# Refining a nanobody against the toxin ParE1/3/4

The nanobody in this study covers a mostly helical surface of the toxin ParE1/3/4 from Mesorhizobium. Hydrophobic and aromatic side chains lie there beside charged ones, and a strand contributes one edge.

Target sequence: MAYKVTYRPLAVGDLDRIYDFIALDSAERAFSYVSRIRDHCDKLSEMPERGVPRDDLAPGVRTLSFERRVLIAYRVDHNAVRIVRVFYAGQDFPSEWVES

Starting nanobody: QVQLQESGGGLVQPGGSLRLSCAASGSLFRVYDLGWYRQAPGKQREQVATILSNGSTKYADSVKGRFTISRDNAKNTVYLQMNSLKPEDTAVYYCNAKRFRVLGPNPESWGQGTQVTVSS

In silico complex, binder last:
């Protein structure tokens, strides 16, 4: 029934970069913010097709926004949601899709 | 991970001063918490001074008022200014760097150390 939510290596690095950026001002706010991003991703376990299909980025990719500043890119497999990228604040989508 | 290289150690008389430098290779230096540790022969490594990514500092009681830690994010370097040196400060001094990771263990890196000897 519920999908397992997992994070691919580039998505892990993306989350670290978001934490690091905010932590320059406040480690407490940085931790809280990335925790809320992770909570938002966890909701995909019950609703894996909640995000918008984005086959224009890469076949099978979906995106989900968080607070209009974060774009979560993921794929849905049989038993899992795989978070492949997490884009933050004004990042343009790359002309060539890169995921791990 | 960052790689760390200390410099600036040497022989100095009691009451003298030294400035240690630790150069870091790699990106994102500004997000690391940095520190200086020391180890005298036969003793455990002990914290001397730390400086967080936000600039906050902490010192061991034995060095307060004599040592100052600082960082230069443009040069990827952390410094330890050591004044009023005592023979008890004789040790190998090590640079340390730590950072937080969202989904993993927090990495920690150490330099190879630089010898500081305080004797007449």

Residues are numbered sequentially along each chain, without an antibody numbering scheme. All structures and binding outcomes here are predictions, with no affinity measurements behind them.

The nanobody's CDR3 loop reaches from the target's Asp20 across Tyr19 and Asp16 to Tyr7, while CDR1 lies against Asp20 and Leu24. Each trial makes replacements in the nanobody and is compared with the baseline, the best design so far.

## 1. Leu28 to Ala and Val102 to Thr

In CDR1, Leu28 grazes the target's Asp20. In CDR3, Val102 rests against the target's Leu15, Asp16, Tyr19 and Val34, with a backbone hydrogen bond to Asp16.

The variant is predicted to bind worse, and its position on the target is uncertain. Threonine keeps valine's shape but brings a hydroxyl into a largely hydrophobic site, which may be costly. The shortened residue 28 could also contribute.

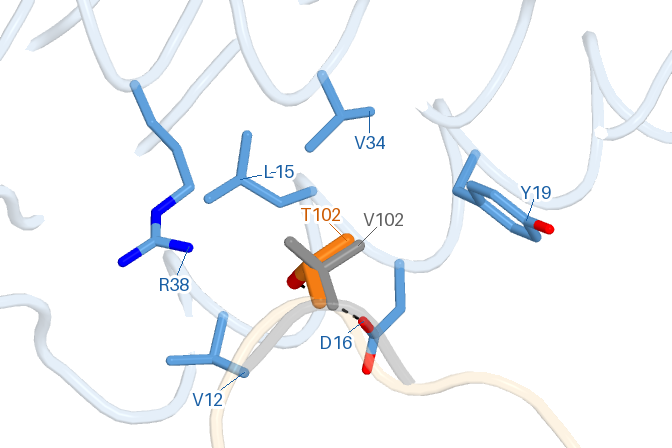
Val102 to Thr near Leu15, Asp16, Tyr19 and Val34, with the old side chain gray, the new one orange and target residues blue. The close-ups each come from a single predicted structure, whose polar contacts are dashed; a bond that most other predictions lack is treated as absent in the text.

## 2. Arg101 to Gly

Arg101, in CDR3, lies against the target's Asp16 and forms a salt bridge with it.

Predicted binding is sharply reduced, with no reliable placement of the nanobody. Glycine probably gives up both charge pairing and side-chain packing, and may loosen the loop.

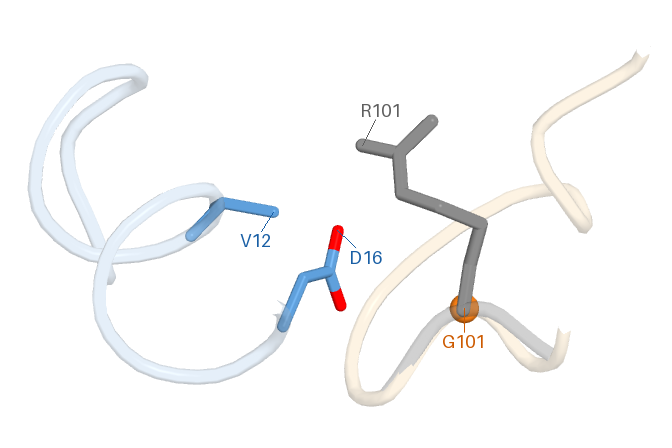
Arg101 to Gly beside the target's Val12 and Asp16.

## 3. Val102 to Tyr

This replacement puts an aromatic ring where valine meets the target's Leu15, Tyr19 and Val34.

By the model, the variant is far less likely to bind. No clear binding arrangement emerges, plausibly because the ring needs more room than these helical residues leave.

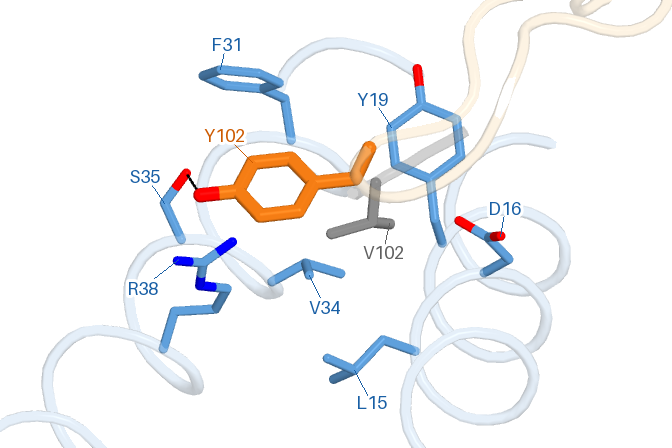
Val102 to Tyr among the target's Leu15, Tyr19, Phe31 and Val34.

## 4. Arg101 to His

Histidine takes the place of the arginine paired with the target's Asp16.

This nanobody is predicted to bind much worse, and its contacts cannot be assigned. Histidine is shorter and mostly uncharged at neutral pH, so it is probably a poor partner for the aspartate.

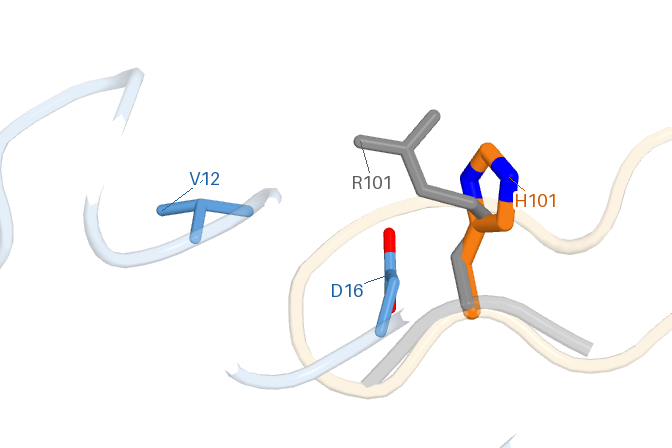
Arg101 to His near the target's Val12 and Asp16.

## 5. Leu28 to Asp

Leu28, only lightly in contact with the target's Asp20, becomes acidic.

Predicted binding is greatly reduced, and the model finds no convincing complex. Repulsion from Asp20 is one possible cause. The leucine may also support CDR1's shape, so a light contact does not guarantee a freely replaceable residue.

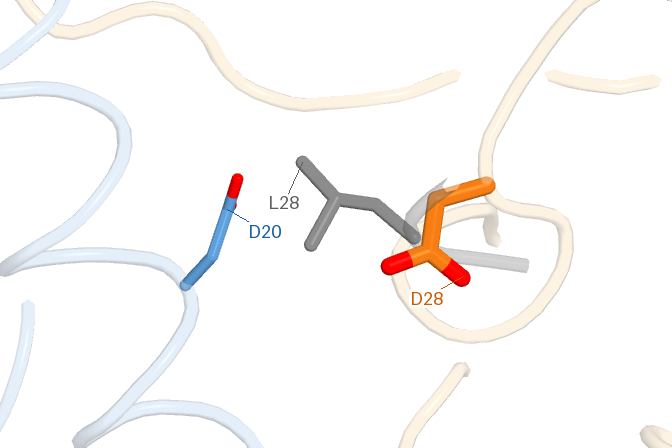
Leu28 to Asp next to the target's Asp20.

## 6. Arg99 to Lys and Val102 to Gly

Arg99, in CDR3, forms a salt bridge with the target's Asp20. Val102 occupies the site bordered by Leu15, Tyr19 and Val34.

Together, the replacements make binding far less likely by the model, leaving the interface undefined. Lysine preserves the charge with different geometry, while glycine would leave the hydrophobic site empty. The trial cannot separate these effects.

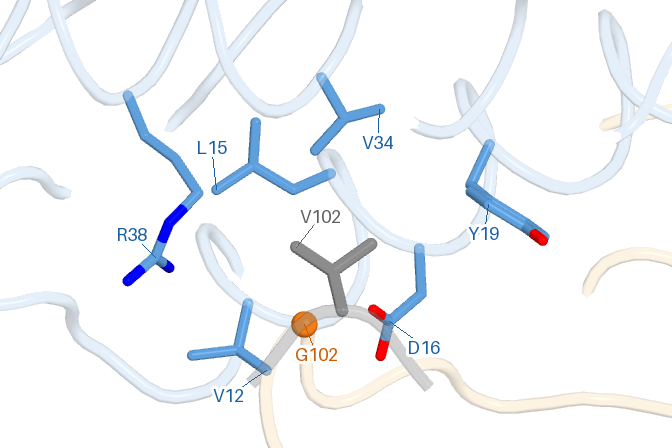
Val102 to Gly with the target's Leu15, Asp16, Tyr19 and Val34.

## 7. Gly104 to Ser

Gly104 lies in CDR3 and has no consistent contact with the target.

The variant is predicted to bind better, so Ser104 joins the baseline. The serine brushes the target's Val12, and the nanobody's neighboring Leu103 gains contact with Leu15. Serine allows fewer backbone conformations than glycine and may help seat this part of the loop.

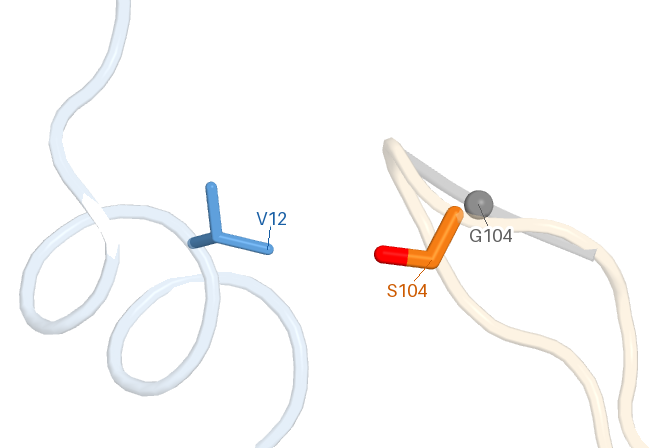
Gly104 to Ser beside the target's Val12.

## 8. Phe100 to Trp and Val102 to Asp

Phe100, in CDR3, sits against the target's aromatic Tyr19 and Phe31. Val102 contacts Leu15, Asp16, Tyr19 and Val34.

Predicted binding is reduced by a wide margin, with no trustworthy orientation. Aspartate would put a negative charge among hydrophobic groups and near Asp16, while tryptophan may crowd the aromatic pair. Either could be responsible.

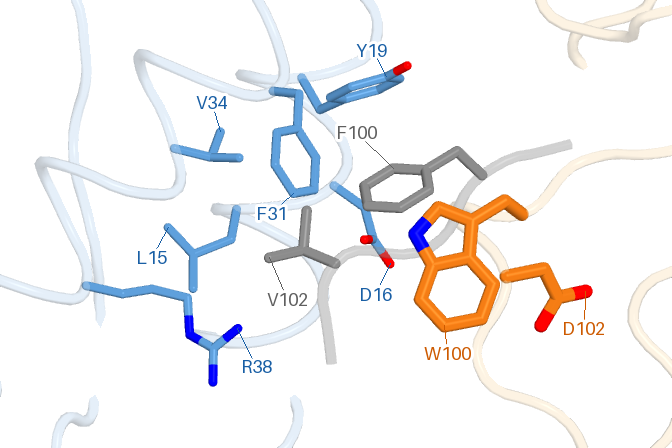
Phe100 to Trp and Val102 to Asp near the target's Asp16, Tyr19, Phe31 and Val34.

## 9. Val102 to Trp

Tryptophan replaces the valine facing the target's Leu15, Tyr19 and Val34.

The nanobody is predicted to bind far worse and cannot be placed with confidence. As with tyrosine, excess bulk is the likely problem: hydrophobicity alone does not seem to suffice.

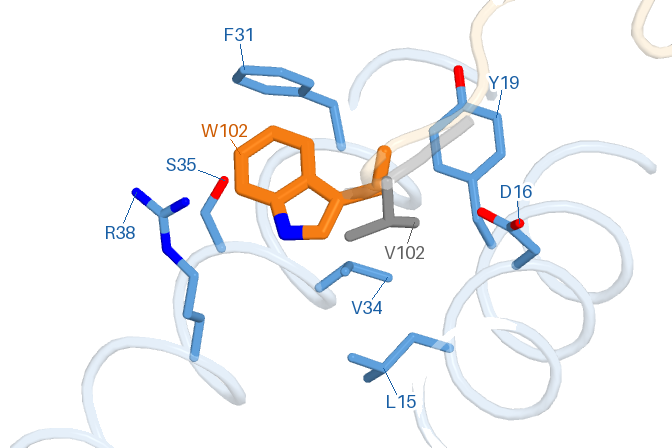
Val102 to Trp among the target's Leu15, Tyr19, Phe31 and Val34.

## 10. Arg101 to Gly

The side chain that pairs with the target's Asp16 is removed again, now in the baseline carrying Ser104.

Once more, predicted binding is severely reduced and the interface is unresolved. Ser104 apparently cannot make up for the missing arginine.

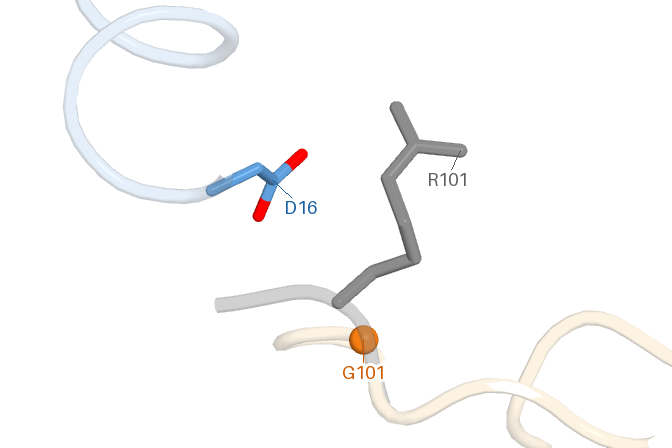
Arg101 to Gly opposite the target's Asp16.

## 11. Lys58 to Asn

Lys58, in CDR2, makes no lasting contact with the target.

By the model, this variant is more likely to bind, and Asn58 is carried forward. The asparagine has no regular target contact either, so the contacts do not explain the gain.

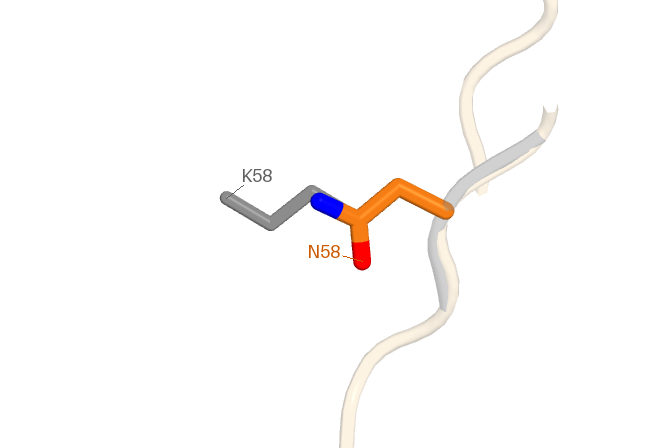
Lys58 to Asn, with no target residue close enough to be drawn.

## 12. Leu103 to Met and Pro105 to Gly

In CDR3, Leu103 contacts the target's strand residue Tyr7 and helical residues Val12 and Arg38. Pro105 has no persistent target partner.

Predicted binding is improved, and both replacements enter the baseline. Met103 keeps those partners, while Gly105 remains without any. The nanobody's Val102 now also lies against Arg38 and hydrogen-bonds to it through the backbone. A flexible methionine, release of the proline's constraint, or both may let the loop settle closer.

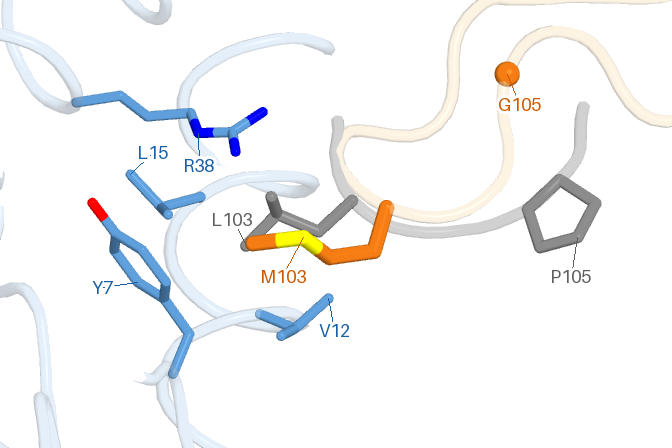
Leu103 to Met and Pro105 to Gly with the target's Tyr7, Val12, Leu15 and Arg38.

## 13. Ser53 to Gly and Arg101 to Ser

Ser53, in CDR2, just reaches the target's Ala27. In this baseline, Arg101 still lies against Asp16, but its salt bridge is with Asp20.

The pair is predicted to bind much worse, with no dependable binding geometry. Losing the arginine's charge and reach would fit earlier trials, although Gly53 may play a part.

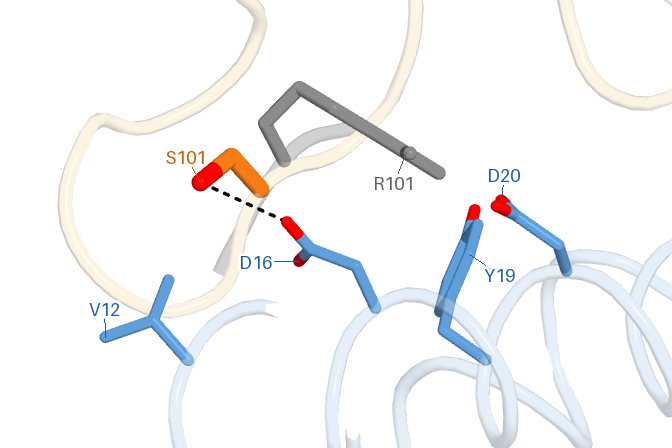
Arg101 to Ser near the target's Asp16, Tyr19 and Asp20.

## 14. Asn54 to Ile and Arg101 to Ala

Asn54, in CDR2, has no stable contact with the target, whereas Arg101 engages Asp16 and Asp20.

Binding becomes far less likely by the model, and no contacts can be trusted. Alanine cannot form a salt bridge, which is a plausible cause, but the effect of Ile54 alone is unknown.

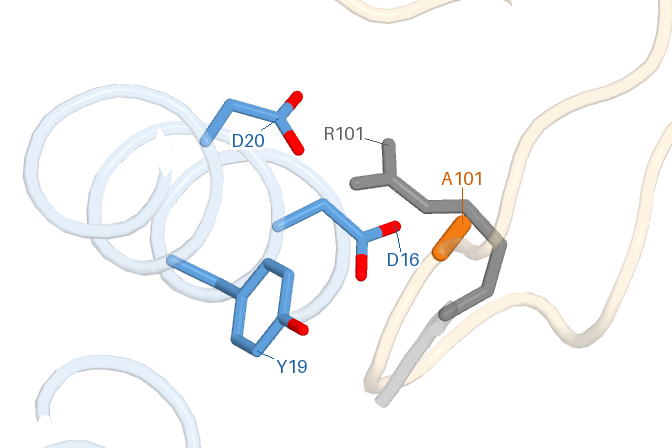
Arg101 to Ala facing the target's Asp16, Tyr19 and Asp20.

## 15. Phe100 to Leu and Val102 to Ala

Phe100 meets the target's Tyr19 and Phe31. Val102 now contacts Leu15, Asp16 and Arg38, with backbone hydrogen bonds to the latter two.

Predicted binding is strongly reduced, and the nanobody's placement is unclear. Both replacements remain hydrophobic but are smaller, so either or both may leave gaps. Leucine also gives up the aromatic ring.

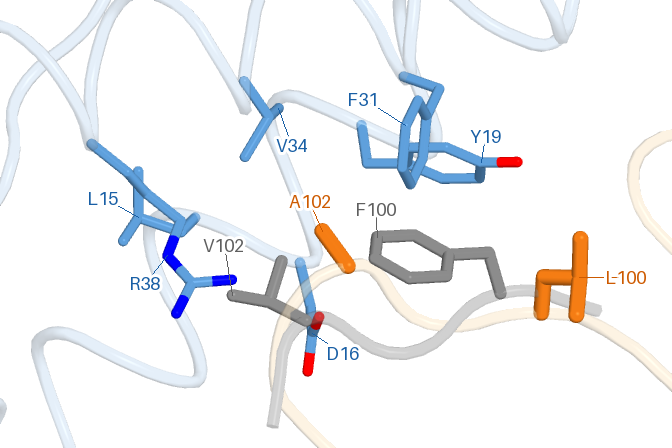
Phe100 to Leu and Val102 to Ala around the target's Leu15, Tyr19, Phe31 and Arg38.

## 16. Arg30 to Val

Arg30, in CDR1, rests on the target's Leu24 and hydrogen-bonds to its backbone.

Predicted binding is essentially unchanged, so the baseline keeps arginine. Valine loses the hydrogen bond and only skims Leu24, suggesting that this peripheral contact contributes little.

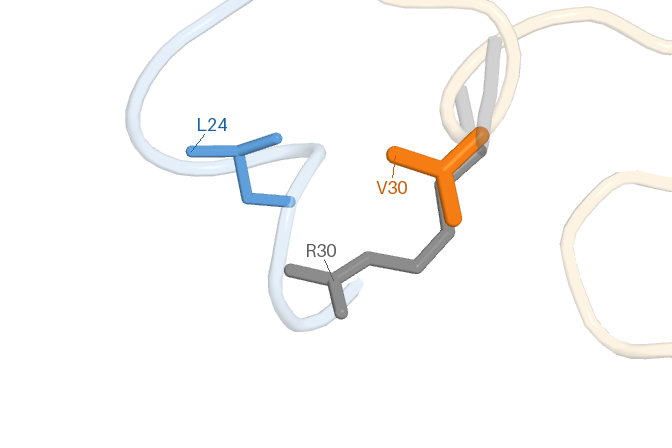
Arg30 to Val beside the target's Leu24.

## The resulting design and what the target favors

The best design comes from trial 12 and carries Lys58 to Asn, Leu103 to Met, Gly104 to Ser and Pro105 to Gly. It is predicted to bind far better than the starting nanobody, with a confidently modelled interface.

Final nanobody: QVQLQESGGGLVQPGGSLRLSCAASGSLFRVYDLGWYRQAPGKQREQVATILSNGSTNYADSVKGRFTISRDNAKNTVYLQMNSLKPEDTAVYYCNAKRFRVMSGNPESWGQGTQVTVSS

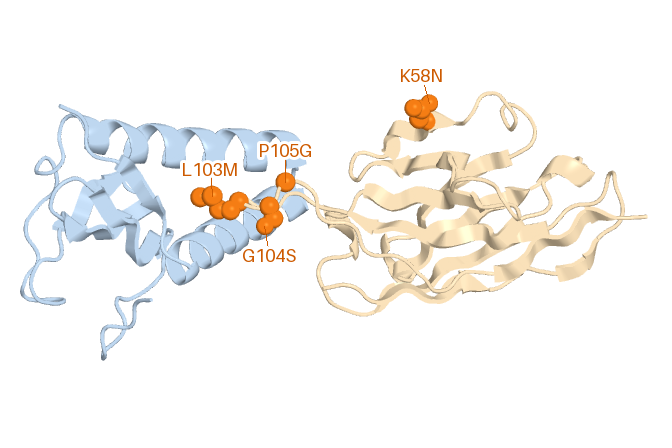
The final complex, with the target pale blue, the nanobody pale orange and side chains that differ from the start as orange spheres.

The predictions favor keeping the center of CDR3 intact. Position 101 appears to need a long, positive side chain near the target's Asp16 and Asp20. Position 102 suits valine, compact and hydrophobic beside Leu15, with its backbone bonded to Asp16 and Arg38. Arg99 pairs with Asp20, and Phe100 supplies a ring against Tyr19 and Phe31, though neither was tested alone.

Farther along, the model favors a hydrophobic residue at 103 against Tyr7, Val12 and Arg38, here methionine followed by Ser104 and Gly105. Asn58 helps for reasons that remain unclear. In CDR1, Leu28 and Val31 cover the helix around Leu24, while position 30 tolerates valine.

The predictions argue against short, neutral residues at 101, bulky rings at 102 and an acid at 28. Smaller or polar residues at 102 also look unfavorable, although they were tried only alongside other replacements.